# Side-chain swaps in a minibinder against a DUF3775 protein

The starting design is a 69-residue minibinder that sits against a largely helical, acidic face of its target, a DUF3775 domain-containing protein.

Target sequence: MAVEENEDGEVDLGISLEVVATVVDLARAVQEAEEAEAGRADDDEELDDDLEDEITEEMLTDYLDELNEEQQVVLIALAWVGRGDHEPEEWAEALKLATERNAAGPASAYLAGMEGLGDLLAEGVAAFGLSVEEVDR

Starting design: SKSLSKEEKEKILVELAEKAEEIYEKKGFPEYRPITVEVGGRKFPLNAVIFRALVIYVDWLKEKEAKKQ

The binder's second helix runs along the target from T22 to A33 and reaches across to M59, D62, Y63 and E66. Its first helix and second strand meet the target stretch from E46 to D62, mixing nonpolar contacts with salt bridges. All structures and effects described here come from computation, and none has been measured in the laboratory. Each step starts from the best design so far and is compared with it.

## Step 1: Y57L

Binder Y57, in the second helix, rests against target M59 and D62 and hydrogen bonds to D62. What happens when leucine takes its place?

The swap is predicted to weaken binding greatly. L57 finds no lasting partner, the binder shifts, and binder N47 loses its hydrogen bond to target E32. Leucine is shorter and has no hydroxyl, which probably leaves this spot unanchored. The starting design stays.

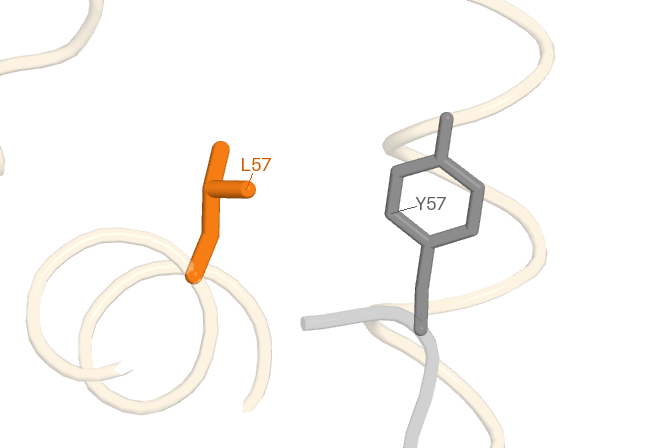
Y57L, with the old binder laid onto the new pose and no target residue near enough to draw; close-ups show old side chains in gray, new ones in orange and target residues in blue. Dashes in these pictures mark polar contacts in a single prediction; some don't hold up in repeat predictions, and the text doesn't count them.

## Step 2: W60S

One helical turn along, binder W60 lies against target D62, Y63 and E66. How does serine fare here?

Predicted affinity is much lower, and the swap is dropped. S60 only grazes target Y63. The likely cost is the broad ring surface, which a small polar side chain cannot replace.

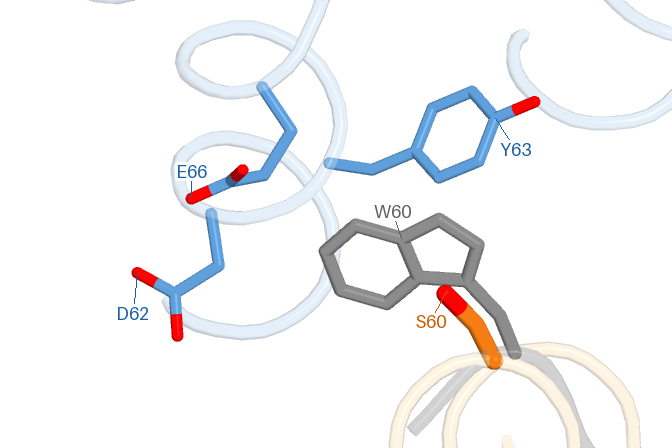
W60S with target D62, Y63 and E66.

## Step 3: K9R, I50Y and W60F

Binder K9, in the first helix, forms salt bridges with target E54 and E58. Binder I50 touches target A29, E32 and A33, while W60 covers target D62, Y63 and E66. What do these swaps do together?

The result is expected to be a far weaker binder and is set aside. R9 keeps the bridge to target E58, and F60 keeps tryptophan's partners. Y50 turns toward target T56 and M59, hydrogen bonding to T56. Tyrosine may be too large for the site by the target's alanines, though no swap can be blamed individually.

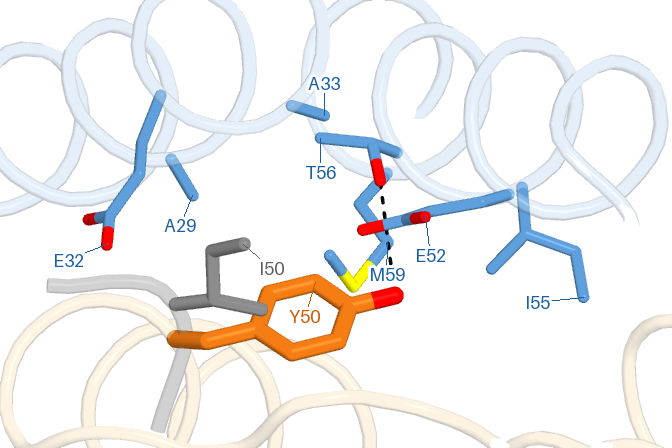
I50Y with target A29, E32, A33, T56 and M59 among the residues drawn.

## Step 4: V49I

Binder V49, early in the second helix, leans on target R28 and E32. What does an extra carbon do?

Predicted affinity is about the same, so valine stays. I49 meets the same target residues, suggesting that there is room for the added bulk but little to gain from it.

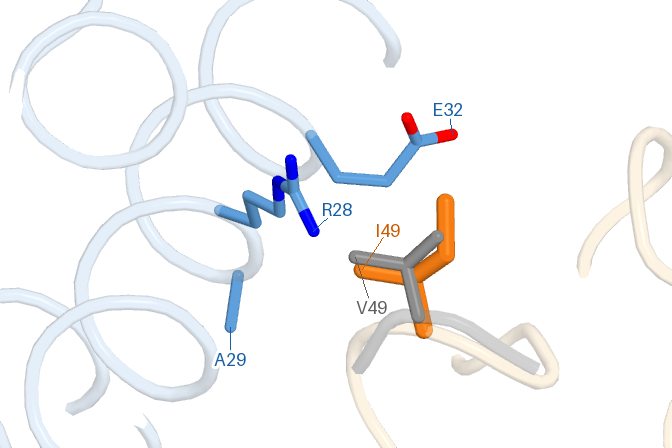
V49I with target R28, A29 and E32.

## Step 5: P45T, A48P and V49T

Binder P45, in the second strand, touches target L47 and E52. Binder A48 has no regular partner, and V49 meets target R28 and E32. How does the interface respond to these swaps?

The modelled interaction hardly changes, and none is kept. T45 only brushes target E52, P48 remains out of contact, and T49 adds target A29 to valine's partners. Small gains and losses may cancel.

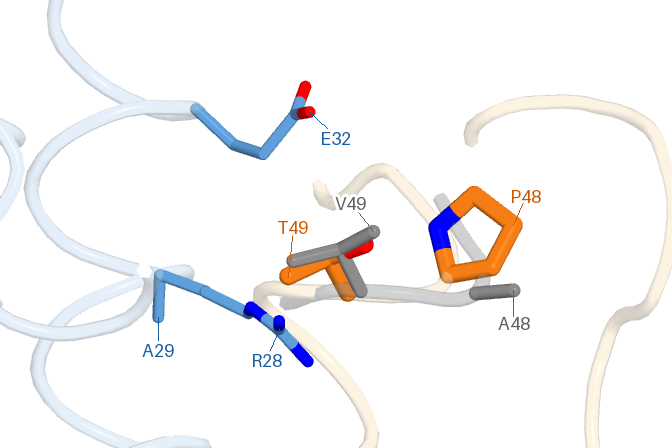
V49T and A48P with target R28, A29 and E32.

## Step 6: E10R

Binder E10, in the first helix, places its negative charge near target D62. What follows from reversing that charge?

The swap is predicted to strengthen binding. R10 forms a salt bridge with target D62, and binder K64 gains one with target E66. Replacing repulsion with attraction on this acidic surface is the likely reason. E10R is carried forward in the best design so far.

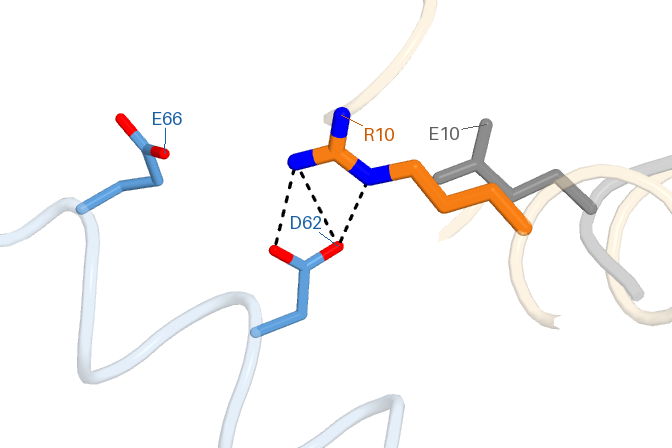
E10R with target D62 and E66.

## Step 7: K6L, I56F and Y57V

Binder K6, in the first helix, makes salt bridges with target D62 and D65. Binder I56 touches target D25, and Y57 hydrogen bonds to target D62. What happens with leucine, phenylalanine and valine in these places?

The combination is predicted to diminish binding sharply and is discarded. The binder cannot be placed reliably, so its new contacts are unknown. Losing the charge of K6 and the hydroxyl of Y57 could both matter, as could the bulk of F56.

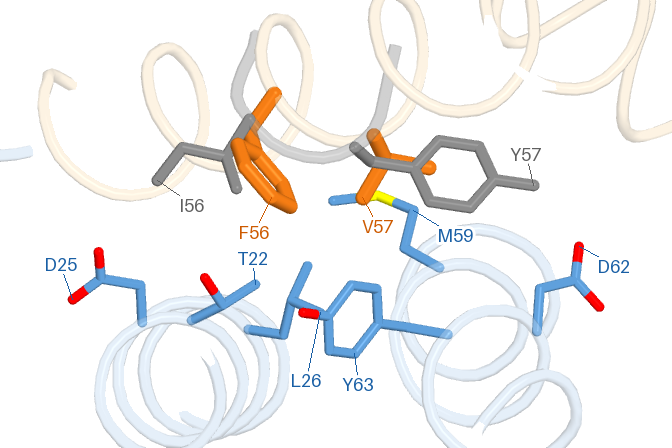
Y57V and I56F with target T22, D25, L26, M59, D62 and Y63.

## Step 8: K43F

Binder K43, in the second strand, lies along target E46 and forms a salt bridge with it. How does an aromatic ring compare?

Predicted binding is essentially unchanged, and lysine stays. F43 still touches target E46 without the charge pairing, while binder F44 gains contact with target E52. That bridge seems to contribute little, or the new contact offsets its loss.

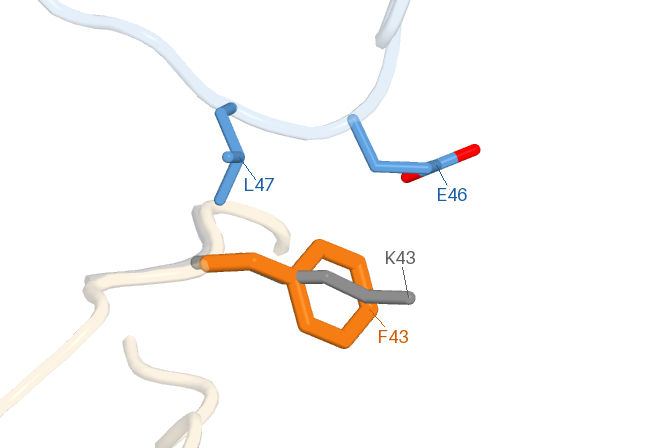
K43F with target E46 and L47.

## Step 9: L4K

Binder L4, in a loop near the chain's start, only skims target L51 and E54. What does a positive charge do here?

The design is expected to bind about as well as before, so the swap is not kept. K4 forms a salt bridge with target D49, but some nonpolar contacts elsewhere disappear. An exposed charge pair at the rim may be worth little.

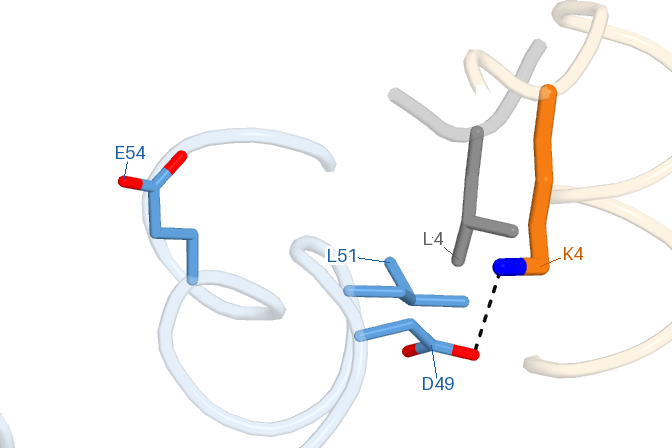
L4K with target D49, L51 and E54.

## Step 10: K43V, P45L and Y57I

Binder K43 pairs with target E46, P45 touches target L47 and E52, and Y57 meets target M59 and D62. What comes of making all of them aliphatic?

Predicted affinity is lower, and the swaps are dropped. V43 trades the salt bridge for contact with target L47 and a backbone hydrogen bond to target D48, while L45 makes only glancing contacts. I57 touches target L26, M59 and Y63 but cannot hydrogen bond to D62, a plausible though unisolated cause.

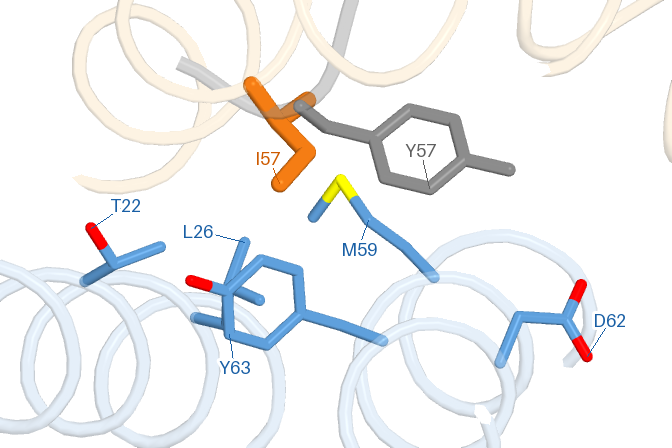
Y57I with target T22, L26, M59, D62 and Y63.

## Step 11: L4A, I50T and A53F

Binder L4 skims target L51 and E54. In the binder's second helix, I50 sits against target A29, E32 and A33, and A53 against target L26. How does this redistribution of bulk play out?

The modelled interaction gets much weaker, and nothing is kept. A4 loses touch with the target, T50 only grazes target T56, and F53 meets target A29 instead of L26. Shrinking one central side chain while enlarging its neighbor probably spoils the fit between the helices.

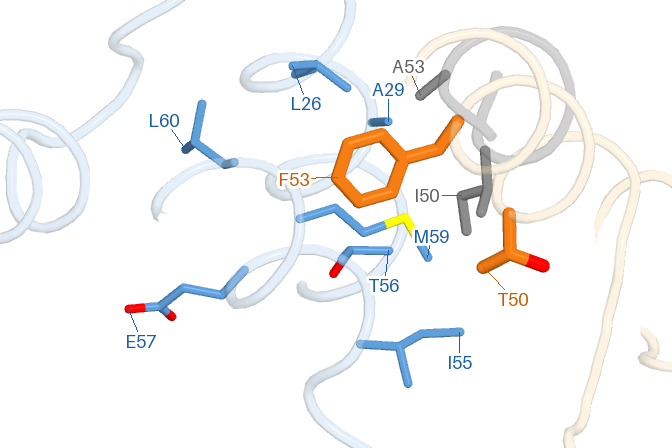
A53F and I50T with target L26, A29, T56 and M59 among the residues drawn.

## Step 12: A53N, L54F and K64L

Along the binder's second helix, A53 touches target L26, L54 touches target M59, and K64 forms a salt bridge with target E66. What is the joint effect of these swaps?

They are predicted to weaken binding substantially and are set aside. N53 meets target D25 and A29, F54 stays on M59, and L64 touches E66 without a bridge. Binder I50 and I56 also lose contacts. As in step 11, a larger residue at binder position 53 may pry the helices apart, although the swaps cannot be separated.

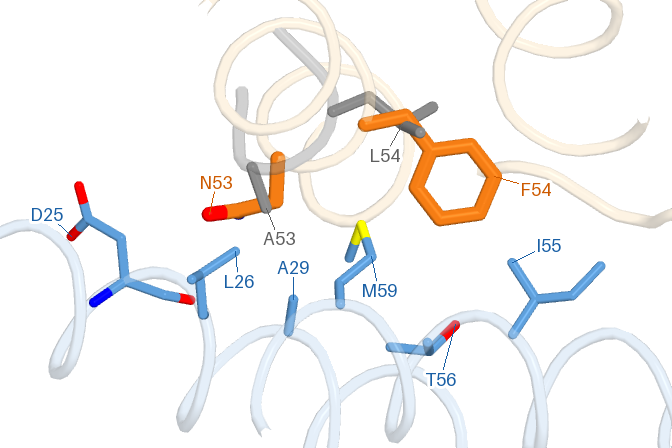
A53N and L54F with target D25, L26, A29, I55, T56 and M59.

## Step 13: Y57I

Binder Y57 rests on target M59 and hydrogen bonds to target D62. What does isoleucine do here on its own?

This variant is expected to be a much weaker binder, so tyrosine stays. I57 reaches target L26 and M59 but loses D62. Nonpolar contact alone apparently cannot replace the ring and hydroxyl. The milder predicted loss in step 10 suggests that the strand swaps there partly compensate.

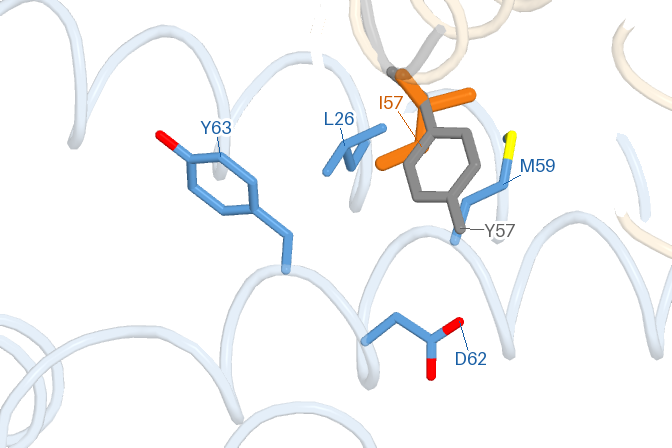
Y57I with target L26, M59, D62 and Y63.

## Step 14: P45Y, N47T and L54F

Binder P45 touches target L47 and E52, binder N47 hydrogen bonds from a loop to target E32, and binder L54 touches target M59. How do these swaps work together?

They are predicted to boost binding, and all join E10R in the best design so far. Y45 keeps contact with target L47 and gains a hydrogen bond to target E52 involving the backbone. T47 preserves the bond to target E32, and F54 covers target T56 as well as M59. Binder K43 also gains a backbone hydrogen bond with target D48. Replacing proline frees a backbone NH and may let the strand settle more closely, but no swap is isolated here.

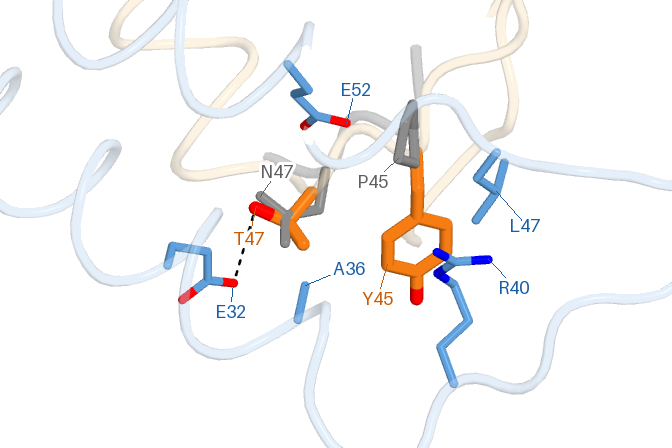
P45Y and N47T with target E32, A36, R40, L47 and E52.

## Step 15: V49T

Binder V49 now touches target R28, A29 and E32. What happens when a hydroxyl replaces one of its methyl groups?

Predicted affinity is lower, and valine stays. T49 keeps those partners and even hydrogen bonds to target E32, while binder K43 loses contact with target L47. The new bond may not repay the cost of shielding a hydroxyl from water. Since step 5 includes this swap with no net predicted change, its effect may depend on the neighboring residues.

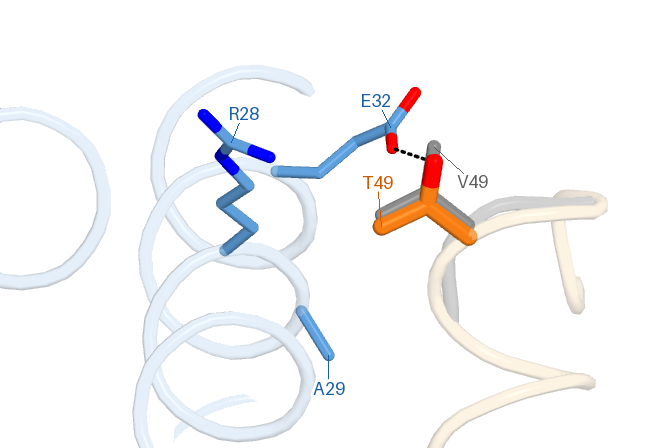
V49T with target R28, A29 and E32.

## Step 16: F54L

Binder F54 lies against target T56 and M59. What does returning it to leucine do?

The modelled interaction is about as strong as before, and F54 remains. L54 keeps target M59 and gives up T56. Either hydrophobic side chain seems adequate, so the gain in step 14 probably comes from P45Y, N47T or both.

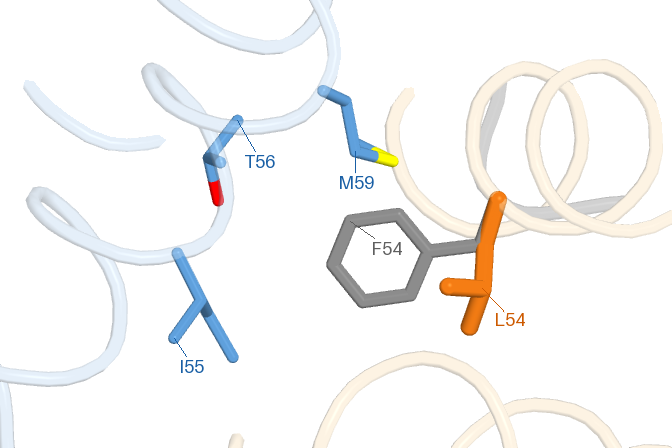
F54L with target I55, T56 and M59.

## Step 17: V49T, F54L and W60F

Binder V49 meets target R28, A29 and E32, F54 meets target T56 and M59, and W60 meets target D62, Y63 and E66. What happens when all are swapped at once?

The set is predicted to diminish binding and is not adopted. T49 and F60 keep their predecessors' partners, L54 loses target T56, and binder K9 loses its bridge to target E58. V49T alone gives a comparable predicted loss, so W60F is not necessarily at fault.

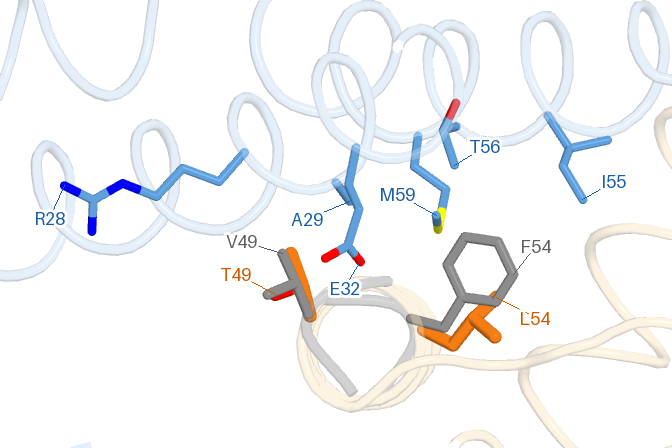
V49T and F54L with target R28, A29, E32, I55, T56 and M59.

## Step 18: F29Y

Binder F29 sits in a loop and makes no sustained contact with the target. What does adding a hydroxyl do?

The modelled interaction gets weaker, so phenylalanine stays. Y29 is also out of contact, while binder K9 loses its hold on target I55 and E58. Any effect is presumably indirect, as the local contacts do not explain it.

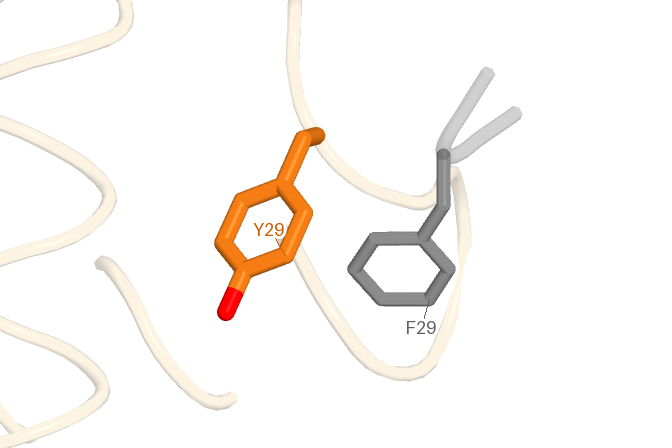
F29Y, with the old binder laid onto the new pose and no target residue near enough to draw.

## Step 19: T47S, I56V and W60F

Binder T47 touches and hydrogen bonds to target E32, I56 touches target D25, and W60 covers target D62, Y63 and E66. What is the effect of trimming each?

The trimmed design is expected to be a weaker binder and is dropped. S47 keeps the hydrogen bond but loses the close packing, V56 meets target T22 and L26 instead of D25, and F60 keeps the same partners. Several small losses of surface may add up, though none is isolated.

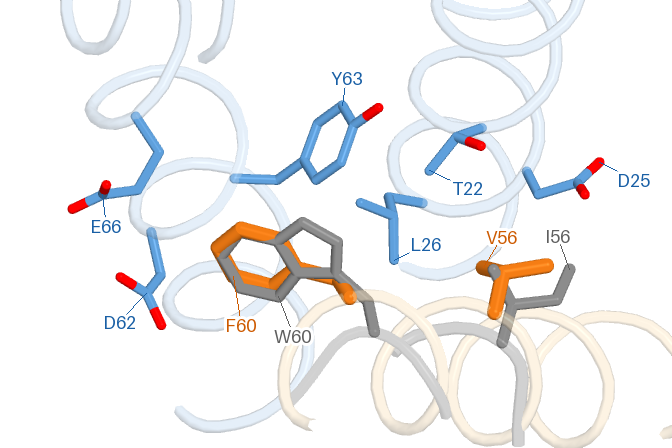
W60F and I56V with target T22, D25, L26, D62, Y63 and E66.

## The overall best design

The design from step 14 is the overall best, carrying E10R, P45Y, N47T and L54F. Its predicted affinity is higher than that of the starting design, and its interface is modelled with confidence.

Final design: SKSLSKEEKRKILVELAEKAEEIYEKKGFPEYRPITVEVGGRKFYLTAVIFRAFVIYVDWLKEKEAKKQ

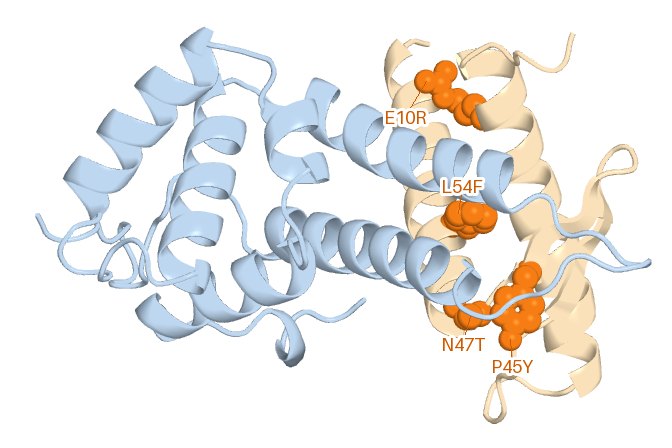
The whole final complex, with the target in pale blue, the binder in pale orange and side chains that differ from the start as orange spheres.

## What this target wants from a binder

The predictions favor aromatic anchors in the binder's second helix: tyrosine at 57, hydrogen bonding to target D62, and a large ring at 60, preferably tryptophan, against target D62, Y63 and E66. They also favor arginine over glutamate at binder position 10, facing target D62. Added charge at the rim, as at binder position 4, brings no clear predicted gain.

The rest of that helix appears to need closely fitting nonpolar residues: valine or isoleucine at 49 and leucine or phenylalanine at 54. Isoleucine at 50 and alanine at 53 look worth keeping, although their replacements appear only in combinations. Binder Y45 and T47 are favored as a pair, with hydrogen bonds to target E52 and E32 respectively, while binder L13 and F44 cover target I55.

The predictions argue against aliphatic residues at binder position 57, a small polar one at 60 and a negative charge near target D62. More tentatively, they disfavor threonine at binder position 49 and added bulk at 50 or 53.